The binder covers a patch where helices and loops meet on a transglycosylase SLT domain-containing protein from Gammaproteobacteria. The surface mixes nonpolar side chains with exposed backbone and a few charges.

Target sequence, possibly one domain of the protein: PNYNVALGSTYLGFLLDRYGKYPPLAAAGYNAGEGCADRWVQALGDPRGQVDPLLWIEAIPIQETREYIKKV

Starting minibinder, 81 residues: ESFYARIGRNFLRALSRLAREPSISEEKIRSFERQLESIRRNKASIFDEDLDEDEARDRFDVYDRMEEELEELIERFRRRR

Folding the sequences together gives this model.
Amino acid sequence: PNYNVALGSTYLGFLLDRYGKYPPLAAAGYNAGEGCADRWVQALGDPRGQVDPLLWIEAIPIQETREYIKKV
Amino acid sequence: ESFYARIGRNFLRALSRLAREPSISEEKIRSFERQLESIRRNKASIFDEDLDEDEARDRFDVYDRMEEELEELIERFRRRR
């Protein structure tokens, strides 16, 4: 159980670095996996200046992930 | 329901909710115009991918619908200005 907390902190740091410290993408990667976050960027565009972040978040096909991102 | 169908449905639902707003900022309209550019690019690139004919058609229909509804939404907000 404690290794999951340590891995979560390291993993979140990795995701923030991967996504330019952009919380919605890091949160999507943390909750659903970076493969999913990357796939959503490919399908919808990059919410970091290319496309509208609100529309990007609302279009996410996983309800749990949408709710998670909105809390962050 | 397919991955693209879910994305399309959620996107269209978000547009329906936005249509209830009395106005949106000019910055947000420009952001929606960039979203249109992304949708159009994705539609155009479907034919460059090595996809099943049925899969390509389904994906195209999703993006086409997203494009039409977003275009209509942007036009409505521009008229309110």
């Amino acid at each position: 159980p404690n290794y999951n907390v340590a891995l979560g902190s390291t993993y979140l740091g990795f995701l923030l670095d991967r996504y330019g410290k952009y919380p919605p993408l890091a949160a999507a990667g943390y909750n659903a996996g970076e493969g999913c976050a990357d796939r959503w960027v490919q399908a919808l565009g990059d919410p970091r200046g290319q496309v509208d972040p609100l529309l990007w978040i609302e279009a996410i096909p996983i309800q749990e992930t949408r709710e998670y991102i909105k809390k962050v | 329901e397919s991955f693209y169908a879910r994305i399309g449905r959620n996107f269209l639902r978000a547009l329906s909710r936005l249509a209830r707003e009395p106005s949106i900022s000019e910055e947000k309209i420009r952001s929606f115009e960039r979203q249109l550019e992304s949708i159009r690019r994705n539609k155009a690139s479907i034919f460059d991918e090595d996809l099943d004919e049925d899969e390509a058609r389904d994906r195209f229909d999703v993006y086409d619908r997203m494009e039409e509804e977003l275009e209509e939404l942007i036009e409505r907000f521009r008229r309110r200005r």

Binder helix 1 lies across target residues including W40, L55, A59 and P61. Helix 2 follows the target from A43 through a loop to L55, and helix 3 reaches A43. All structures and binding outcomes here are computed predictions, not measurements. Each design mutates the parent, the best binder so far.

## Design 1: Y63S

Binder Y63, in helix 3, hydrogen-bonds to the backbone of target A43. The verdict on Y63S is greatly reduced predicted binding. No reliable bound structure emerges, so there are no new contacts to inspect, but serine is probably too short to reach that backbone.

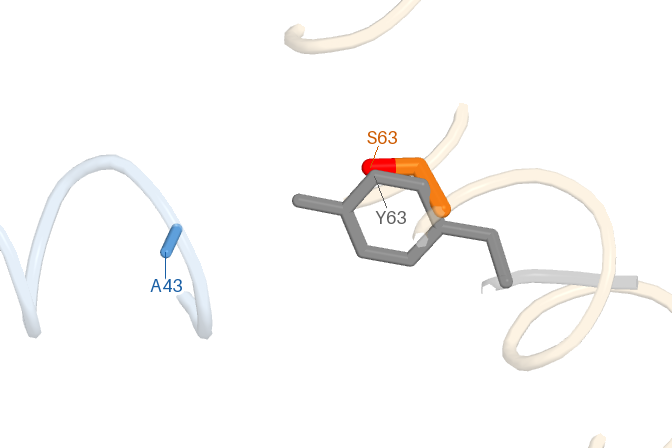
Y63S beside target A43, with the old side chain gray, the new one orange and the target blue. Dashes in these pictures mark polar contacts in a single prediction; the text counts only contacts that most of the models share.

## Design 2: S38W

Binder S38, in helix 2, hydrogen-bonds to the backbone of target L44. In terms of predicted binding, S38W is an improvement, and it becomes the parent. Tryptophan lies against target A43, L44, G45, Q50 and V51 and hydrogen-bonds to Q50. This broad coverage apparently outweighs the backbone bonds lost by binder S38, Q35 and N42.

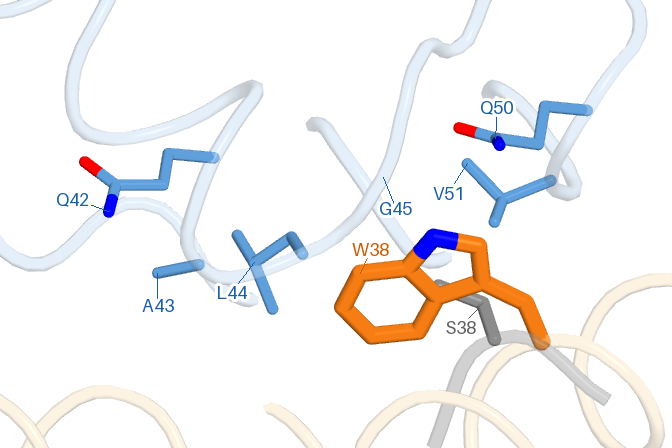
S38W with target A43, L44, G45, Q50 and V51.

## Design 3: F3M

Binder F3, in helix 1, rests against target R39, W40, A43 and P61. The F3M mutation is expected to spare affinity, and the parent stays. Methionine keeps only the P61 contact, but binder Y4 now meets target A43, which may compensate.

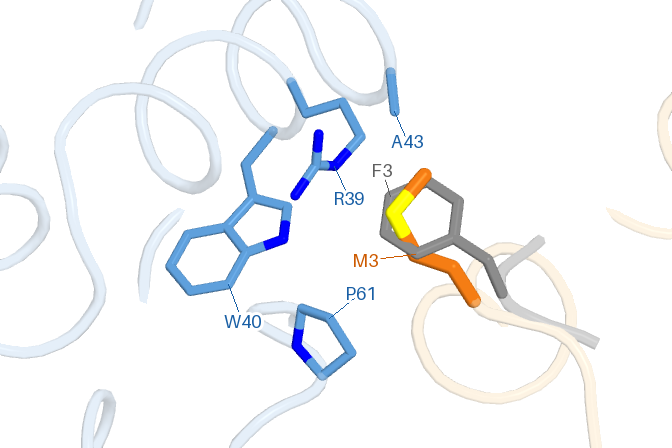
F3M with target R39, W40, A43 and P61.

## Design 4: R17H

Binder R17, in helix 1, forms a salt bridge with target E58. When R17H is introduced, modelled binding holds steady, and the parent keeps arginine. Histidine makes no lasting contact, suggesting that the bridge contributes little.

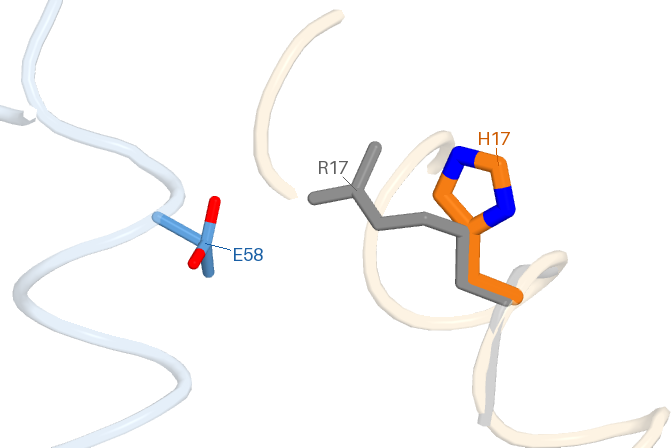
R17H beside target E58.

## Design 5: I7N

Binder I7, in helix 1, packs against target L44 and P61. With I7N, the binder is predicted to be far looser than the parent. Asparagine keeps L44 and bonds to the backbone of target A59, but both it and binder F3 lose P61, and binder N10 loses its bond to target I60. A polar amide seems poorly suited to this nonpolar spot.

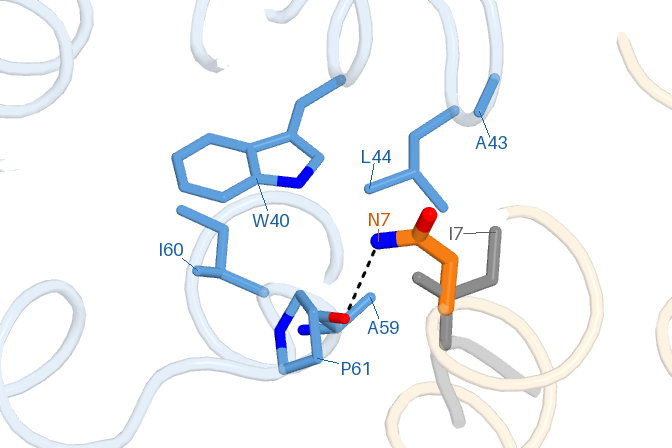
I7N with target L44, A59, I60 and P61.

## Design 6: F3Y

F3Y adds a hydroxyl to the binder ring lying against target R39, W40, A43 and P61. If you make this mutation, predicted binding goes down. Tyrosine hydrogen-bonds to W40 and keeps P61 but leaves R39 and A43, so the new bond probably does not repay the lost packing.

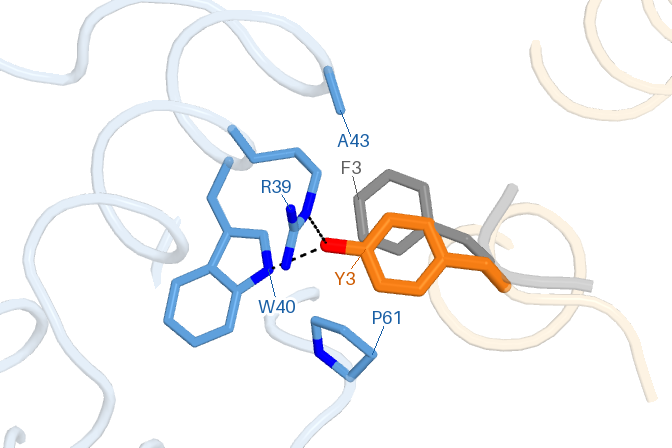
F3Y with target R39, W40, A43 and P61.

## Design 7: F32A

Binder F32, in helix 2, covers target D52 and L55. The verdict on F32A is weaker computed binding. Alanine only grazes D52, and binder Q35 also loses target L55. A methyl group is likely too small to cover that leucine.

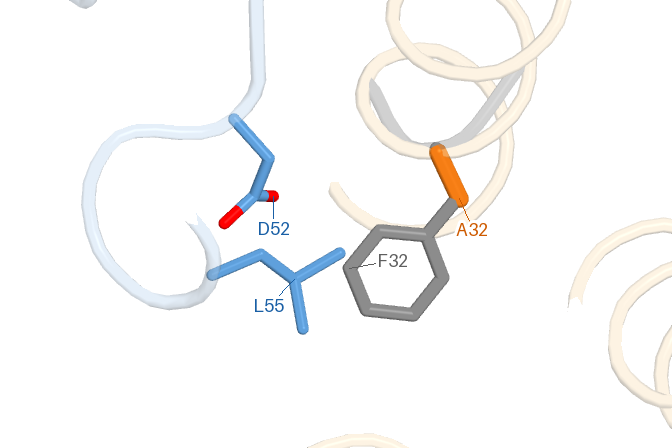
F32A with target D52 and L55.

## Design 8: W38H

Binder W38 spans target A43, L44, G45, Q50 and V51. For predicted binding, W38H is a step backward. Histidine hydrogen-bonds to target Q50 and the backbone of Q42 and G45, but packs only against L44 and G45. Binder S31 and Q35 also lose their bonds to target D52. Extra polar contacts appear not to replace the larger ring.

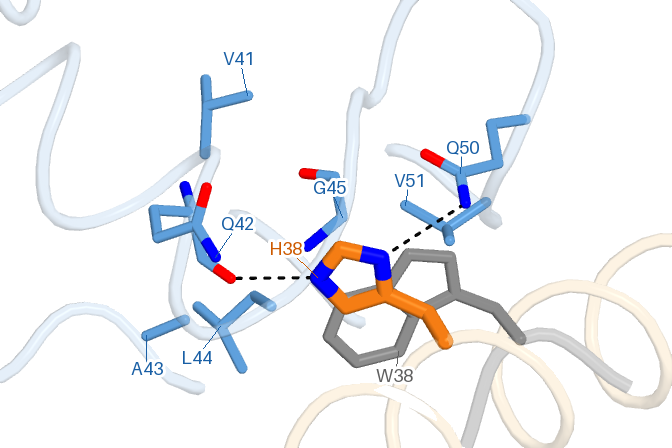
W38H with target Q42, L44, G45 and Q50.

## Design 9: L15V

Binder L15, in helix 1, touches target L55. The L15V mutation leaves predicted affinity about the same and is not carried forward. The shorter valine hardly reaches L55, suggesting that this contact is dispensable.

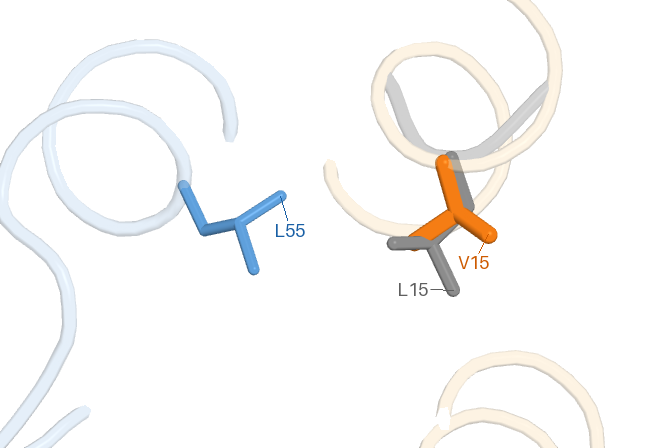
L15V beside target L55.

## Design 10: W38L

W38L replaces the binder ring covering target A43 to G45, Q50 and V51. When it enters the parent, modelled binding declines sharply. Leucine packs against L44 alone, and binder S31 and Q35 again lose their bonds to target D52. Nonpolar character seems insufficient without tryptophan's breadth.

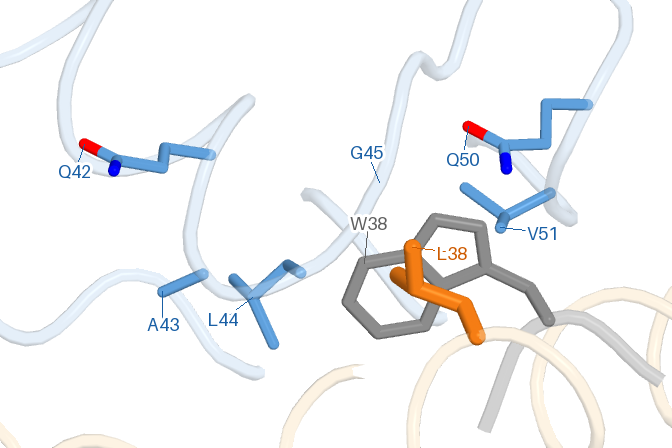
W38L with target A43, L44, G45, Q50 and V51.

## Design 11: W38N

W38N puts a small amide in place of the same ring, which also hydrogen-bonds to target Q50. The binder is predicted to be looser than the parent. Asparagine packs only against target V51, while binder Q35 and N42 regain backbone bonds to target L44 and A43. Those may explain why the loss is milder than with leucine.

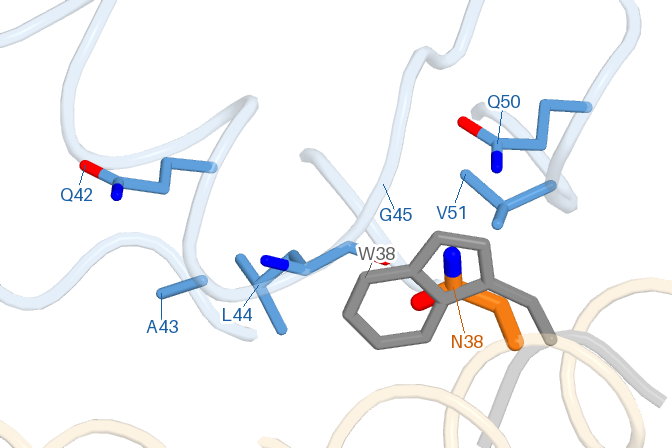
W38N with target A43, L44, Q50 and V51.

## Design 12: Y63H

Binder Y63 still bonds to the backbone of target A43. If you make Y63H, expected binding drops. Histidine keeps that bond, so the contacts do not explain the loss.

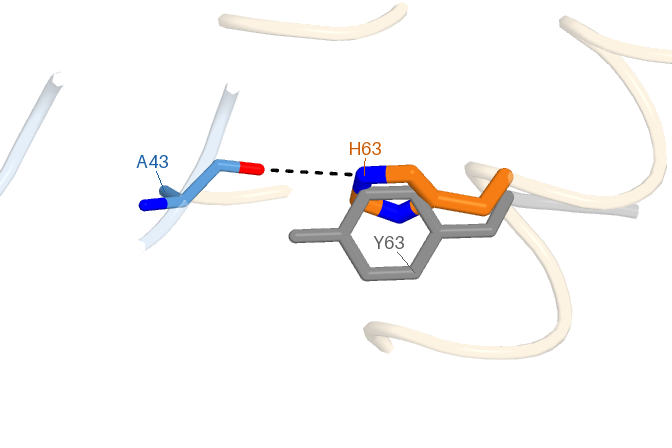
Y63H beside target A43.

## Design 13: F3W

F3W enlarges the binder ring that meets target R39, W40, A43 and P61. The verdict is reduced predicted binding. Tryptophan adds target C36 but cedes A43 to binder Y4, and binder W38 loses its bond to target Q50. F3M shares those last two shifts without penalty, so the bulkier ring may simply fit less well.

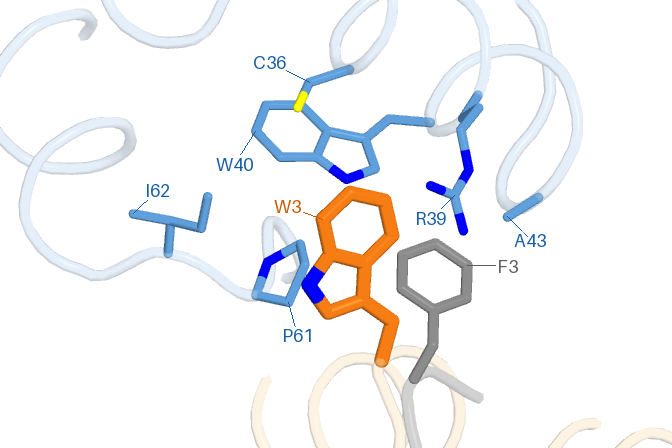
F3W with target C36, R39, W40, A43 and P61.

## Design 14: Q35H

Binder Q35, in helix 2, touches target V51 and L55 and bonds to the backbone of D52. In terms of computed binding, Q35H is a gain, and it joins S38W in the new parent. Histidine keeps these contacts and also packs against D52. Its flat ring plausibly adds contact area while preserving the hydrogen bond.

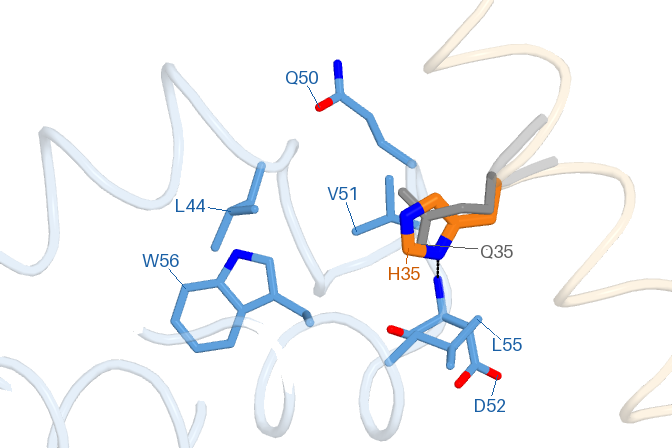
Q35H with target V51, D52 and L55.

## Design 15: H35L

Binder H35 sits against target V51, D52 and L55, bonded to the D52 backbone. The H35L mutation is predicted to compromise affinity severely. Leucine retains only V51, and binder S31 also lets go of target D52. The position appears to need a side chain that can hydrogen-bond.

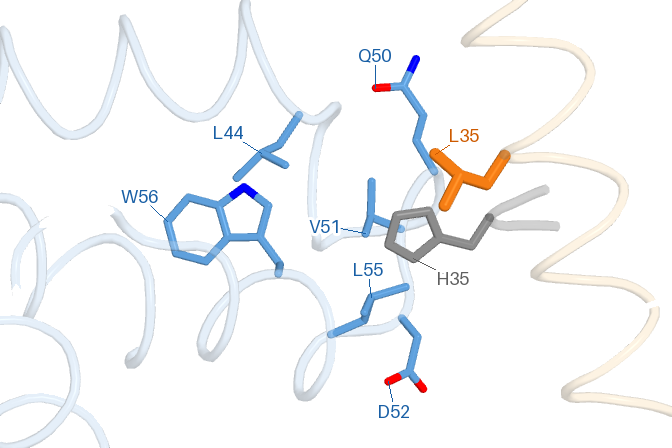
H35L with target V51, D52 and L55.

## Design 16: R6S

Binder R6, in helix 1, leans on target P61. When R6S is introduced, predicted binding is essentially unchanged, and the parent stays. Serine only brushes P61, perhaps at little cost because binder F3 and I7 still cover it.

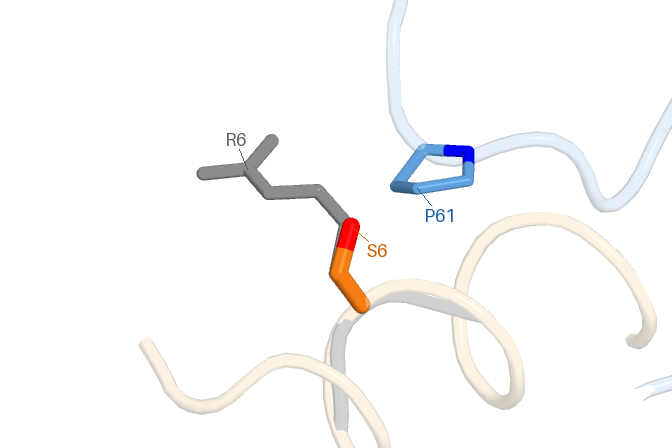
R6S beside target P61.

## Design 17: S31Q

Binder S31, in helix 2, touches and hydrogen-bonds to target D52. S31Q is predicted to bind on par with the parent and is not kept. Glutamine merely skims target D52 and P53, so the serine's bond looks nonessential.

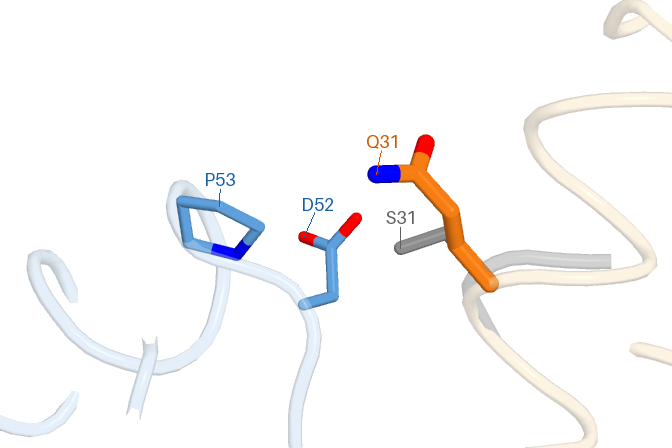
S31Q with target D52 and P53.

## Design 18: F32L

Binder F32 lies against target D52 and L55. If you make F32L, modelled binding stays put, as does the parent. Leucine holds both contacts, and binder K28 adds packing against target D52. An aromatic ring seems unnecessary here.

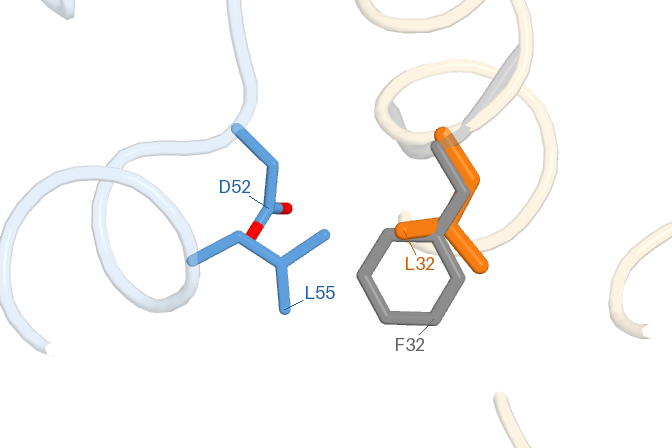
F32L with target D52 and L55.

## Design 19: F32W

F32W enlarges the binder side chain covering target D52 and L55. The verdict is unchanged predicted binding, and the parent keeps phenylalanine. Tryptophan retains D52 but loses L55, which suggests that alanine's penalty reflects lost bulk more generally than that one contact.

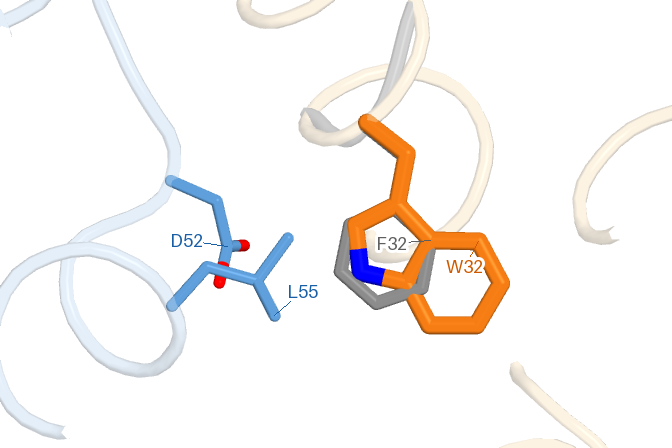
F32W with target D52 and L55.

## The resulting binder

The best design carries S38W and Q35H. It is predicted to bind far better than the start, with a confidently modelled interface.

Final sequence: ESFYARIGRNFLRALSRLAREPSISEEKIRSFERHLEWIRRNKASIFDEDLDEDEARDRFDVYDRMEEELEELIERFRRRR

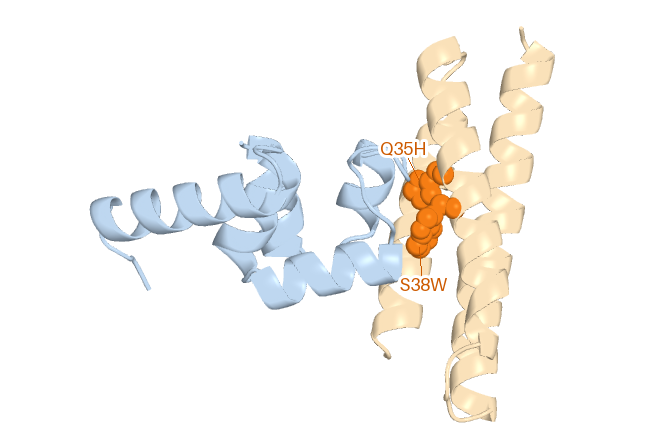
The final complex, with the target pale blue, the binder pale orange, and the S38W and Q35H side chains as orange spheres.

## What this target wants

On binder helix 2, the predictions favor tryptophan at 38, spread over target A43 to G45, Q50 and V51, and histidine at 35, combining packing with a bond to the backbone of target D52. Smaller residues tried at 38 fare worse, and leucine is especially costly at either position. Binder position 32 accepts leucine, phenylalanine or tryptophan, but suffers with alanine.

On helix 1, they favor nonpolar I7 against target L44 and P61, and phenylalanine or methionine at binder position 3. Asparagine at 7 and tyrosine or tryptophan at 3 are best avoided. On helix 3, Y63, bonded to target A43, is preferred to histidine and strongly to serine.

Binder positions 6, 15, 17 and 31 each tolerate the one substitution tried. Across the interface, the predictions favor broad, well-fitted packing that preserves the backbone bonds to target A43 and D52, and they disfavor trading that packing for extra hydrogen bonds.